A binder to an exposed helical surface has to cover greasy side chains while accommodating the charged and polar groups around them. The site on this target, an ArnR1-like winged helix-turn-helix domain-containing protein from Methanosarcinales, posed that problem: tryptophan, phenylalanine and methionine lay among lysines, arginines and glutamines. Nothing was tested at the bench, so all structures and effects on binding described here are computed predictions.

Target sequence: MRDLIITSNRNYNGDILRKDRSRWEIVQDLLKVTKEEKKVKKTRIMQGAYLDWRNFQRYFVFLLEEGLIENCDSNCYEITKRGEELIRRLDQVDEILNRKV

Starting binder, a 92-residue minibinder: SLYRRNGIRGAKNLYEMAKDAGLAEDIDPQVFDDIADVIYRAAESGYDSKDTYDFFADIIEEGKEEGRSSKEVEKEFKNIIKQIEEAIKENQ

Computed backbone of the complex, before any changes:
């Protein structure tokens, strides 16, 4: 019976494309995807971080302008040393903020 | 206008890419007209035409690599078109 409806998106849903996250969690996810795949197309970064097109455009511009990622070729992006350092710092902040009372 | 010409040229190139990949046969041709239109209108809203084009080209390349059907690729095209249209509306 019940599959008939959920062919396209998913399951409880659809939330492959989005997920409630803070801005720094989104930046962290984007940088980690870029680091893991190395020399990656921007659509892959968007999909790997579960962002919709509009939000991706805003964060992607930020990442480039801050020198956290850089263009290696026409549609090719890779993380910079500064981007890797930011991942480490965000992980440290994340550990502190997720420490339970 | 130049943006309109670039949108048409981009959509034609995407059609040829999809055809070369074996993915164009079952795609409604109107989708490629819609791609041309949305690339053009996105450029008017400040989104670079090559950058917008790249998302569609990536869908074709990924569809080929993963063995997707023409109908699955068409669905992804329509999804991205819709998201771009929403972004254009929000800039107005």
């Amino acid at each position: 019976m019940r599959d008939l409806i959920i062919t396209s998106n998913r399951n409880y849903n659809g939330d492959i494309l989005r997920k409630d996250r803070s801005r720094w969690e989104i930046v962290q996810d984007l940088l980690k995807v870029t680091k893991e795949e190395k020399k990656v197309k921007k659509t892959r970064i968007m999909q790997g971080a579960y962002l919709d097109w509009r939000n991706f455009q805003r964060y992607f511009v930020f990442l480039l302008e801050e020198g956290l990622i850089e263009n290696c070729d026409s549609n090719c992006y890779e993380i910079t040393k500064r981007g890797e350092e930011l991942i480490r710092r965000l992980d440290q902040v994340d550990e502190i903020l997720n420490r339970k009372v | 206008s130049l943006y309109r010409r670039n949108g048409i040229r981009g959509a034609k190139n995407l059609y040829e890419m999809a055809k070369d990949a074996g993915l164009a046969e079952d795609i409604d041709p109107q989708v490629f007209d819609d791609i041309a239109d949305v690339i053009y209108r996105a450029a008017e809203s400040g989104y670079d035409s090559k950058d917008t084009y790249d998302f569609f080209a990536d869908i074709i390349e990924e569809g080929k690599e993963e063995g997707r059907s023409s109908k699955e690729v068409e669905k992804e095209f329509k999804n991205i078109i819709k998201q771009i249209e929403e972004a254009i509306k929000e800039n107005q």

The starting design, which served as the first baseline, faced the target mainly with helices 3 and 4. All mutations below were in the binder.

The first variant combined p.Ile84Phe and p.Glu90Tyr, and scored far below the baseline. In helix 4, Ile84 had rested against target Trp53, while Glu90 formed a salt bridge with target Arg54. No reliable binding mode emerged for the variant. Tyrosine could not supply the negative charge and phenylalanine may have been too bulky, but the two effects could not be separated.

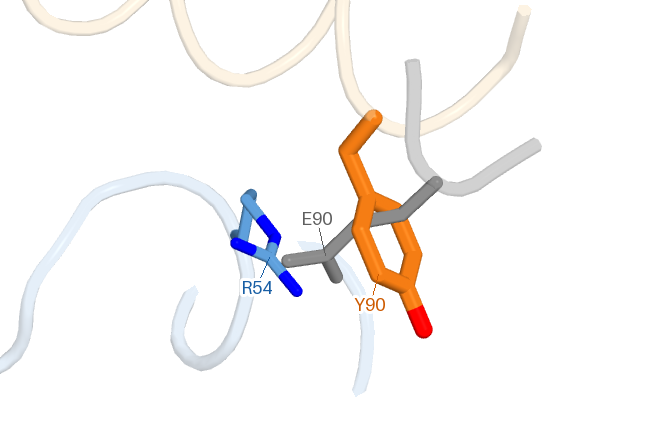
The p.Glu90Tyr mutation beside target Arg54, with the old side chain gray, the new one orange and target residues blue. These views use one predicted model apiece and draw its polar contacts as dashes; the description keeps to bonds found in a majority of the models.

Together, p.Asp51Lys, p.Phe55Glu and p.Lys75Glu gave a large predicted loss. In helix 3, Asp51 had paired with target Lys42 and hydrogen-bonded to target Gln57, and Phe55 had nestled among target Lys42, Thr43, Met46, Trp53 and Phe56. Binder Lys75 had no lasting contact. The variant could not be placed with confidence, plausibly because it set lysine against lysine and put a carboxylate in a mostly hydrophobic pocket.

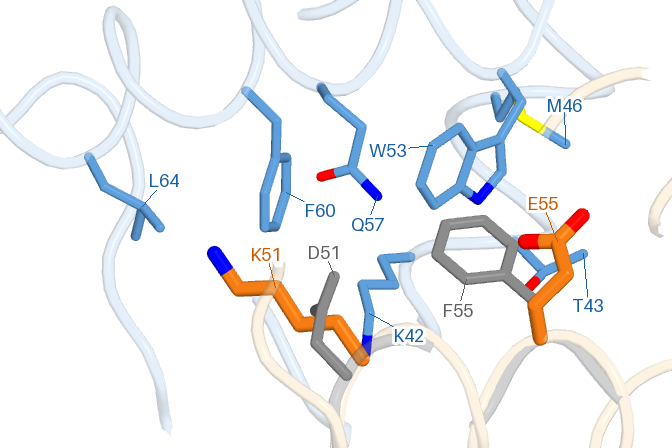
The p.Phe55Glu and p.Asp51Lys mutations laid onto the earlier pose, near target Lys42, Met46, Trp53 and Gln57.

The pair p.Phe55Ile and p.Ile84Leu was expected to hurt badly. Both original side chains had touched target Trp53, and although both replacements were hydrophobic, the modelled complex became uncertain. Shape seemed to matter too: isoleucine branches close to the backbone and may not have reached as far into the pocket as the ring.

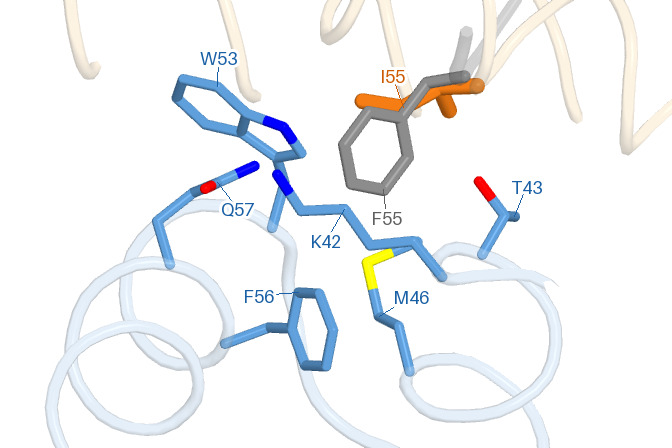
The p.Phe55Ile mutation among target Lys42, Thr43, Met46, Trp53, Phe56 and Gln57.

With p.Tyr47Asp, p.Phe55Tyr and p.Glu90Asp, the design scored below the baseline. Tyr47, in a binder loop, had lain against target Trp53 and Gln57. The variant gave up that ring, added a hydroxyl in the pocket and shortened the acid that reached target Arg54. Any of these could have contributed, and there was no trustworthy pose to decide among them.

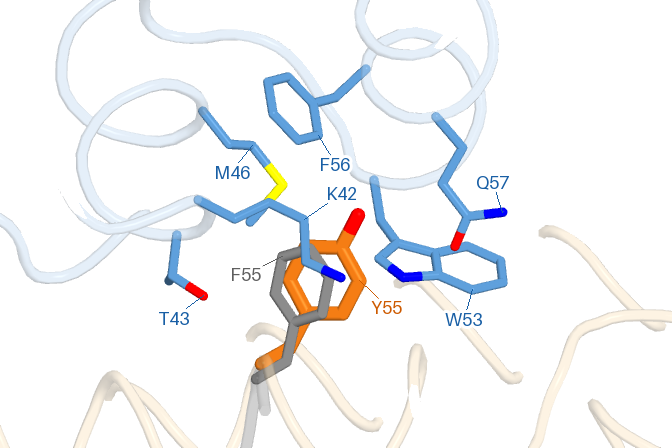
The p.Phe55Tyr mutation with target Met46, Trp53, Phe56 and their neighbours.

Introducing p.Tyr3Asn, p.Ile80Leu and p.Glu86Lys produced a predicted gain. In helix 4, Ile80 had only grazed target Met46, whereas Leu80 settled against target Trp53. Binder positions 3 and 86 had no steady partner before or after. Elsewhere, binder Asp51 added a backbone hydrogen bond to target Lys42, and binder Phe55 reached target Gln57. Better cover of the tryptophan was a reasonable explanation, though leucine was not tested alone. All three mutations entered the baseline.

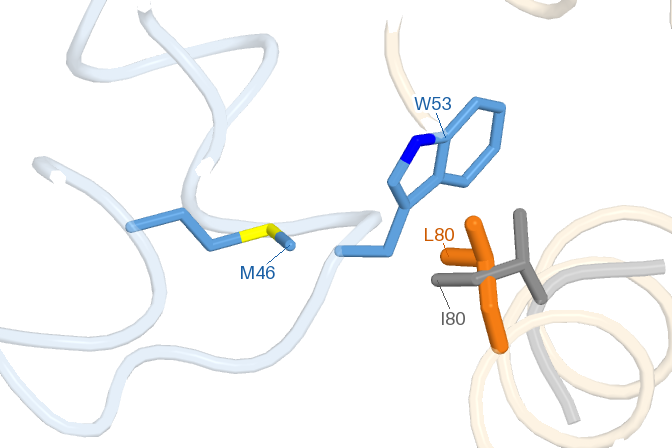
The p.Ile80Leu mutation beside target Met46 and Trp53.

The variant carrying p.Asn13Leu, p.Asp51Asn and p.Gln83Ser scored above that baseline. Asn51 gave up the salt bridge and backbone hydrogen bond to target Lys42, but leaned on that lysine and kept the hydrogen bond to target Gln57. Gln83 had packed on target Trp53 and bonded to its backbone; Ser83 merely brushed target Trp53 and Tyr12. Binder position 13 stayed out of contact.

Meanwhile, binder Lys50 found a hydrogen bond to target Ser74, binder Asp54 packed against target Lys42 and Asn75, and binder Phe55 left target Gln57. These exchanges did not clearly explain the gain, but they suggested that position 51 needed no charge. All three mutations were kept.

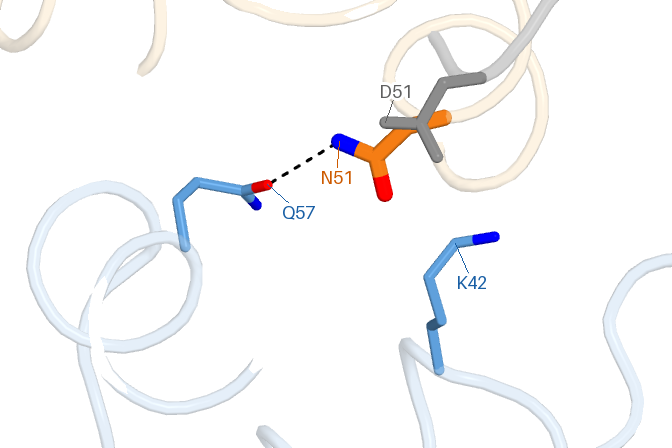
The p.Asp51Asn mutation beside target Lys42 and Gln57.

A predicted loss followed p.Phe55Tyr and p.Ile59Gln, both in helix 3. Tyr55 retained the pocket contacts and added a hydrogen bond to target Gln57, while Gln59 touched target Tyr12 as isoleucine had. The extra bond may not have repaid the cost of drawing more polar groups out of water.

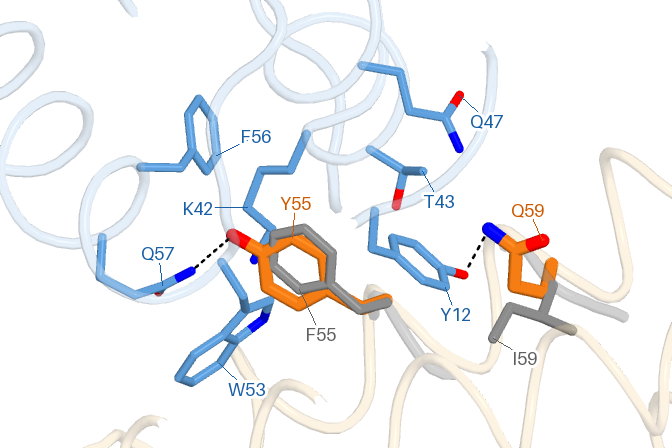
The p.Phe55Tyr and p.Ile59Gln mutations with target Tyr12, Trp53, Phe56 and Gln57.

Combining p.Thr52Val, p.Asp54Glu and p.Asn91Ala left the design scoring far below the baseline. Val52 met target Trp53 more fully than threonine had. The longer Glu54 kept the salt bridge to target Lys42 but left target Asn75, and Ala91 could not make asparagine's hydrogen bond to target Arg54. The binder shifted, gaining contacts with target Lys41 and Thr43 while its Tyr47 slipped off target Gln57. Local gains in packing apparently did not offset the disturbed polar contacts.

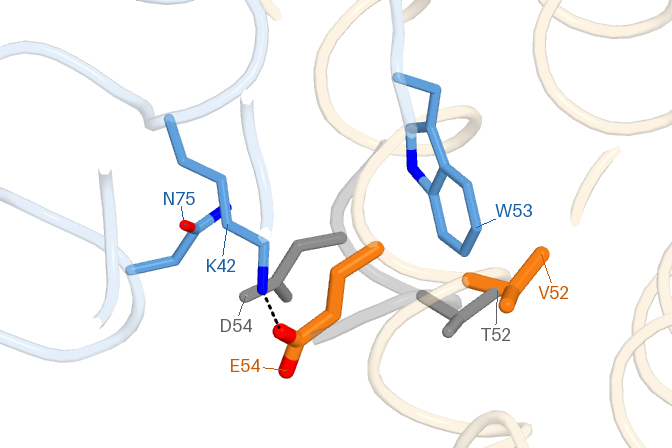
The p.Asp54Glu and p.Thr52Val mutations with target Lys42, Trp53 and Asn75.

The set p.Lys50Glu, p.Thr52Val and p.Phe55Glu was expected to hurt severely. It replaced the lysine bonded to target Ser74, repeated the valine beside target Trp53 and again put charge in the pocket. No dependable arrangement was found. Burying glutamate was the likeliest problem, though again it had not been changed alone.

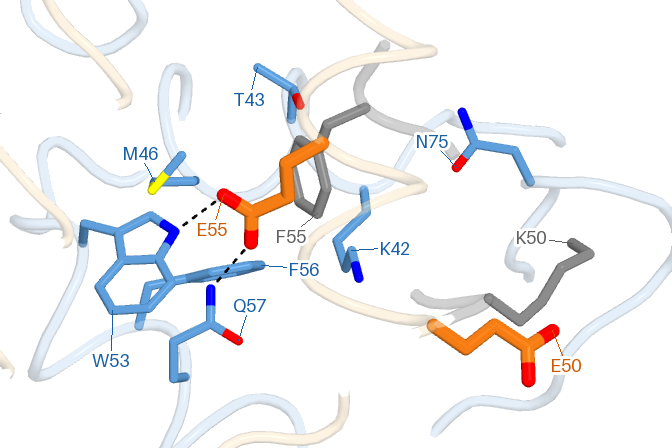
The p.Phe55Glu and p.Lys50Glu mutations with target Lys42, Met46, Trp53, Phe56 and Asn75.

For p.Asp58Gln, p.Ile59Met and p.Ala87Tyr, the predicted loss was large. Asp58 had hydrogen-bonded to target Thr43 and Asn75, Ile59 had touched target Tyr12, and Ala87 had fitted against target Trp53 and Arg54. The variant's position on the target was unresolved. Glutamine may have spoiled the geometry of a short polar contact, and tyrosine may have crowded a space that suited a methyl group.

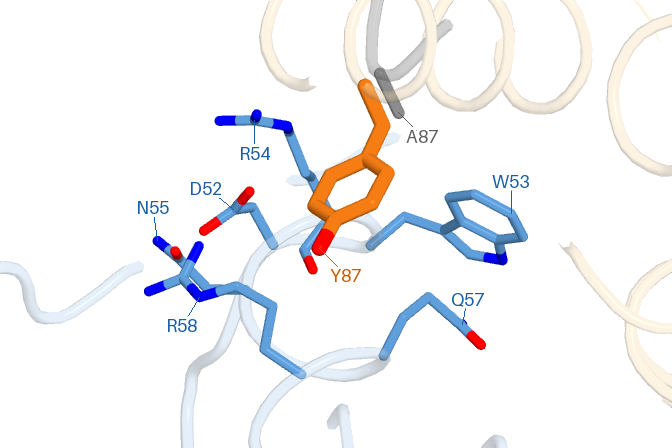
The p.Ala87Tyr mutation laid onto the earlier pose, near target Asp52, Trp53 and Arg54.

When p.Phe55Asn was paired with p.Glu62Asp, the design scored well below the baseline. The binder took a different pose, in which Asn55 had left the pocket and bonded to the backbone of target Ile16. Asp62 lost glutamate's faint contact with target Gln47. A small polar amide was probably unable to anchor helix 3 as the ring had.

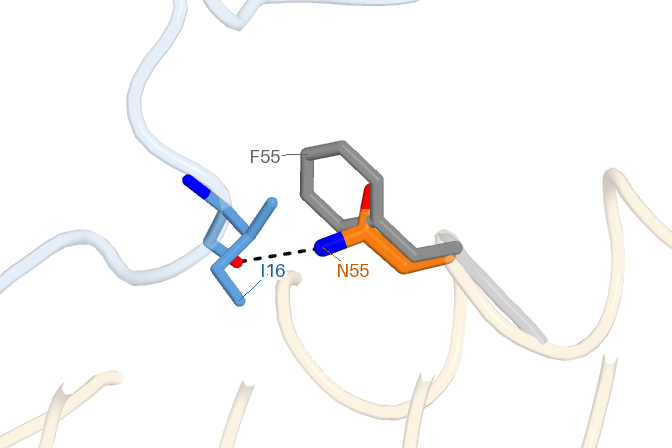
The p.Phe55Asn mutation near target Ile16, with the old binder laid onto the new pose.

The mutations p.Tyr53Lys and p.Phe55Met were together expected to help. Binder position 53 had no steady contact in either form. Met55 kept all of phenylalanine's pocket partners and added a backbone hydrogen bond to target Thr43. As the pose shifted, binder Thr52 packed against target Trp53, binder Ile59 met target Thr43, and binder Asp58 bonded to the backbone of target Lys42.

The bond to target Ser74 was lost, as was packing of binder Asn51 and Asp54 on target Lys42. Flexible, unbranched methionine may have let helix 3 seat better, although a contribution from the lysine could not be excluded. Both mutations were carried forward.

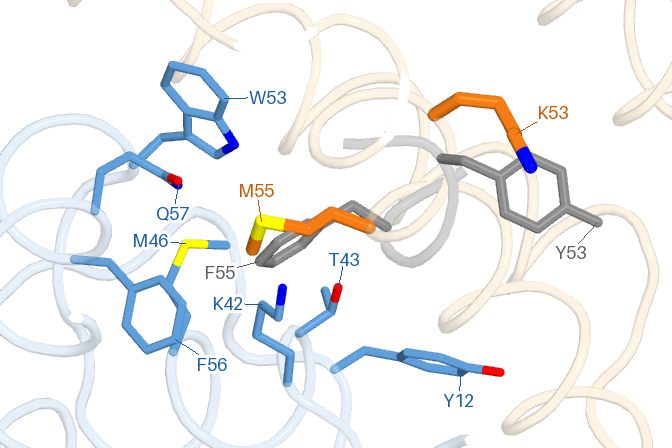
The p.Phe55Met and p.Tyr53Lys mutations with target Lys42, Thr43, Met46, Trp53 and Phe56.

Applying p.Met55Phe with p.Arg68Lys brought a steep predicted loss. Phenylalanine made the same contacts as methionine, including the backbone bond to target Thr43, and Lys68 in the binder loop no longer sat near the like charge of target Arg44. However, binder Asp58 lost its bond to the backbone of target Lys42, hinting that the rigid ring altered how the neighbouring turn sat.

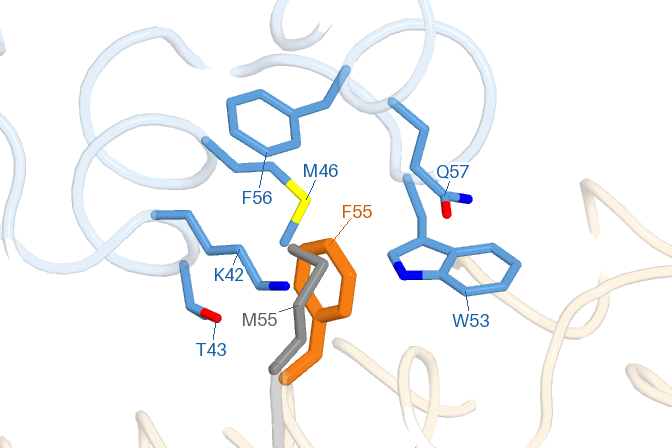
The p.Met55Phe mutation among target Lys42, Thr43, Met46, Trp53 and Phe56.

Next came p.Ile59Met, p.Glu62Lys and p.Val73Pro, which scored far below the baseline. Ile59 had rested on target Thr43, Glu62 by now formed a salt bridge with target Lys41, and Val73 had no stable partner. No convincing complex was obtained. Charge reversal could have repelled the target lysine, and proline, lacking a backbone NH, could have weakened helix 4.

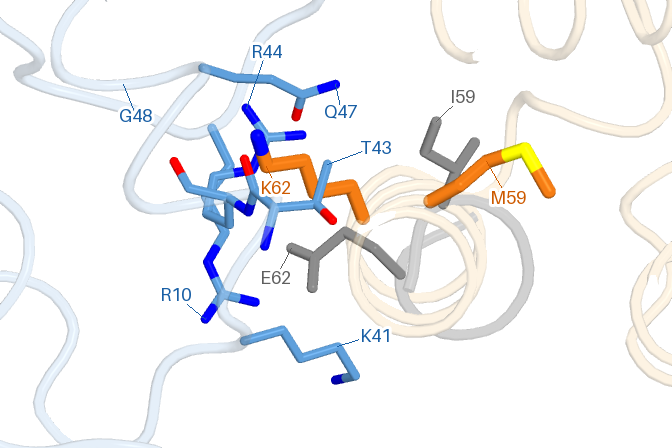
The p.Glu62Lys and p.Ile59Met mutations laid onto the earlier pose, near target Lys41, Thr43, Arg44 and Gln47.

The combination of p.Arg68Tyr, p.Glu72Leu and p.Asn79Leu was expected to hurt. Tyr68 exchanged proximity to target Arg44 for packing on target Arg10, Leu72 remained without a partner, and position 79 moved from target Gly14 to Asp15. Binder Glu61 lost its hydrogen bond to target Asn75. Added hydrophobicity may have offered little along this polar rim.

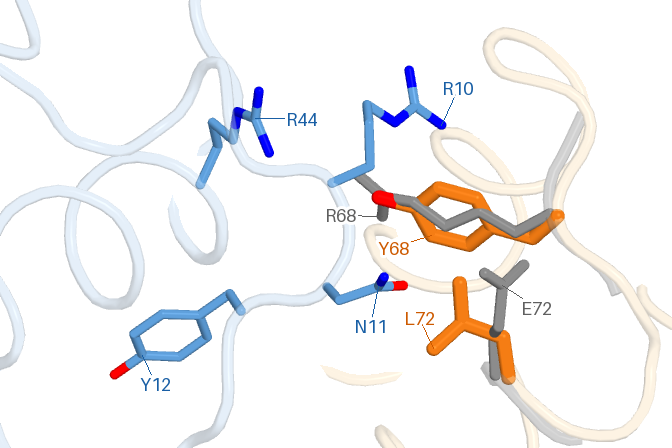
The p.Arg68Tyr and p.Glu72Leu mutations with target Arg10, Asn11, Tyr12 and Arg44.

A large predicted loss accompanied p.Asp58Glu, p.Glu61Gln and p.Glu90Trp. Asp58 had bonded to the backbone of target Lys42 and Thr43 and to the threonine side chain. Glu61 had contacted target Lys41 and Asn75, and Glu90 had paired with target Arg54. The new pose was too uncertain to interpret, but lengthening the aspartate could have misplaced its carboxylate, and the other mutations removed acids facing basic residues.

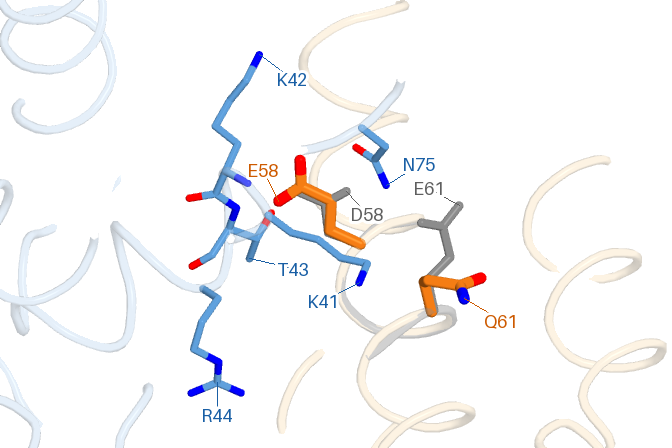
The p.Asp58Glu and p.Glu61Gln mutations laid onto the earlier pose, near target Lys41, Lys42, Thr43 and Asn75.

With p.Met55Phe, p.Glu62Gln and p.Glu76Gln, the variant scored far below the baseline. Phe55 filled the pocket and reached target Gln57 but lacked the backbone bond to target Thr43. Gln62 traded the salt bridge with target Lys41 for a hydrogen bond to target Gln47, while Gln76 lost glutamate's bond to that glutamine.

Binder Asp54 and Glu61 gained salt bridges to target Lys42 and Lys41, respectively, yet binder Ile59 left target Thr43 and binder Asp58 again lost the target Lys42 backbone. That recurring loss supported methionine at position 55, although neither reversion was made alone.

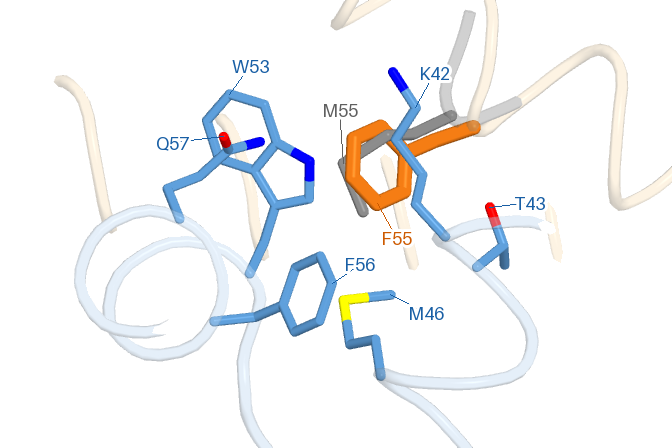
The p.Met55Phe mutation with target Thr43, Met46, Trp53, Phe56 and Gln57.

In helix 4, p.Glu76Ile, p.Ile84Arg and p.Lys86Met were together expected to hurt greatly. Glu76 had hydrogen-bonded to target Gln47, Ile84 had covered target Trp53, and Lys86 had lain near the like charge of target Lys19. The variant had no well-defined pose. Any relief from repulsion was presumably outweighed by losing a hydrogen-bond acceptor and putting charge into hydrophobic packing.

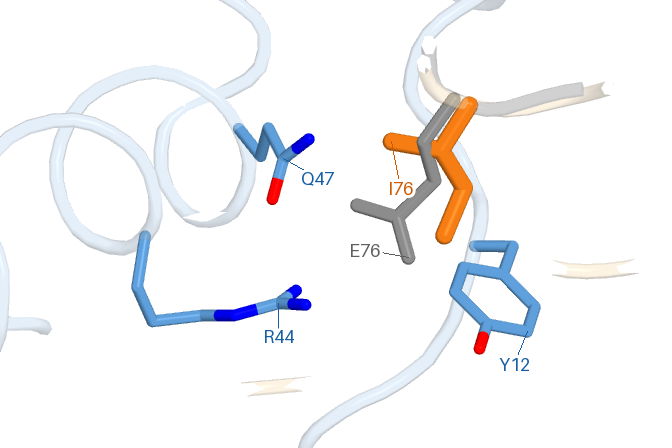
The p.Glu76Ile mutation laid onto the earlier pose, near target Tyr12, Arg44 and Gln47.

The best design overall carried p.Tyr3Asn, p.Asn13Leu, p.Asp51Asn, p.Tyr53Lys, p.Phe55Met, p.Ile80Leu, p.Gln83Ser and p.Glu86Lys. It scored far above the start, and its interface was predicted with confidence.

Final binder: SLNRRNGIRGAKLLYEMAKDAGLAEDIDPQVFDDIADVIYRAAESGYDSKNTKDMFADIIEEGKEEGRSSKEVEKEFKNLIKSIEKAIKENQ

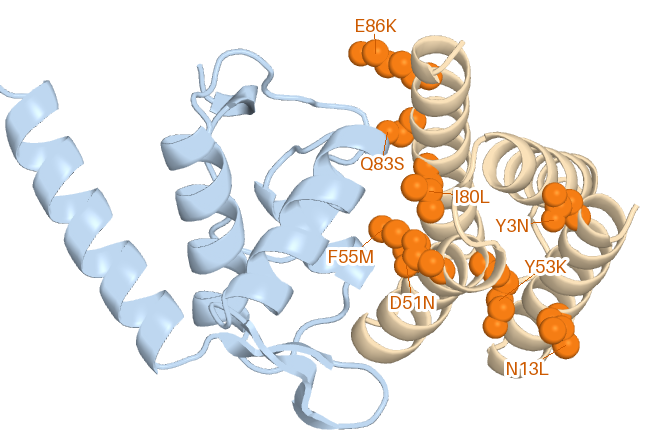
The whole final complex, with the target pale blue, the binder pale orange and side chains that differ from the start as orange spheres.

Because mutations came in groups, individual preferences remained inferences. The predictions favored a hydrophobic anchor at binder position 55, preferably methionine, in the pocket of target Lys42, Thr43, Met46, Trp53 and Phe56. They also favored enclosing target Trp53 with binder Tyr47, Thr52, Leu80, Ile84 and a small Ala87, with Ser83 bonding to its backbone.

Around that core, the favored binder had a short acid at position 58 for target Lys42 and Thr43, isoleucine at 59 against that threonine, and a neutral amide at 51 for target Lys42 and Gln57. Its glutamates at 61, 62 and 65 faced target Lys41, the one at 76 met target Gln47, and the one at 90 paired with target Arg54. The predictions argued against a polar, charged or beta-branched residue at 55, bulk or charge at 84, a large ring at 87, and lengthening Asp58 or removing the acids that faced the target's basic rim.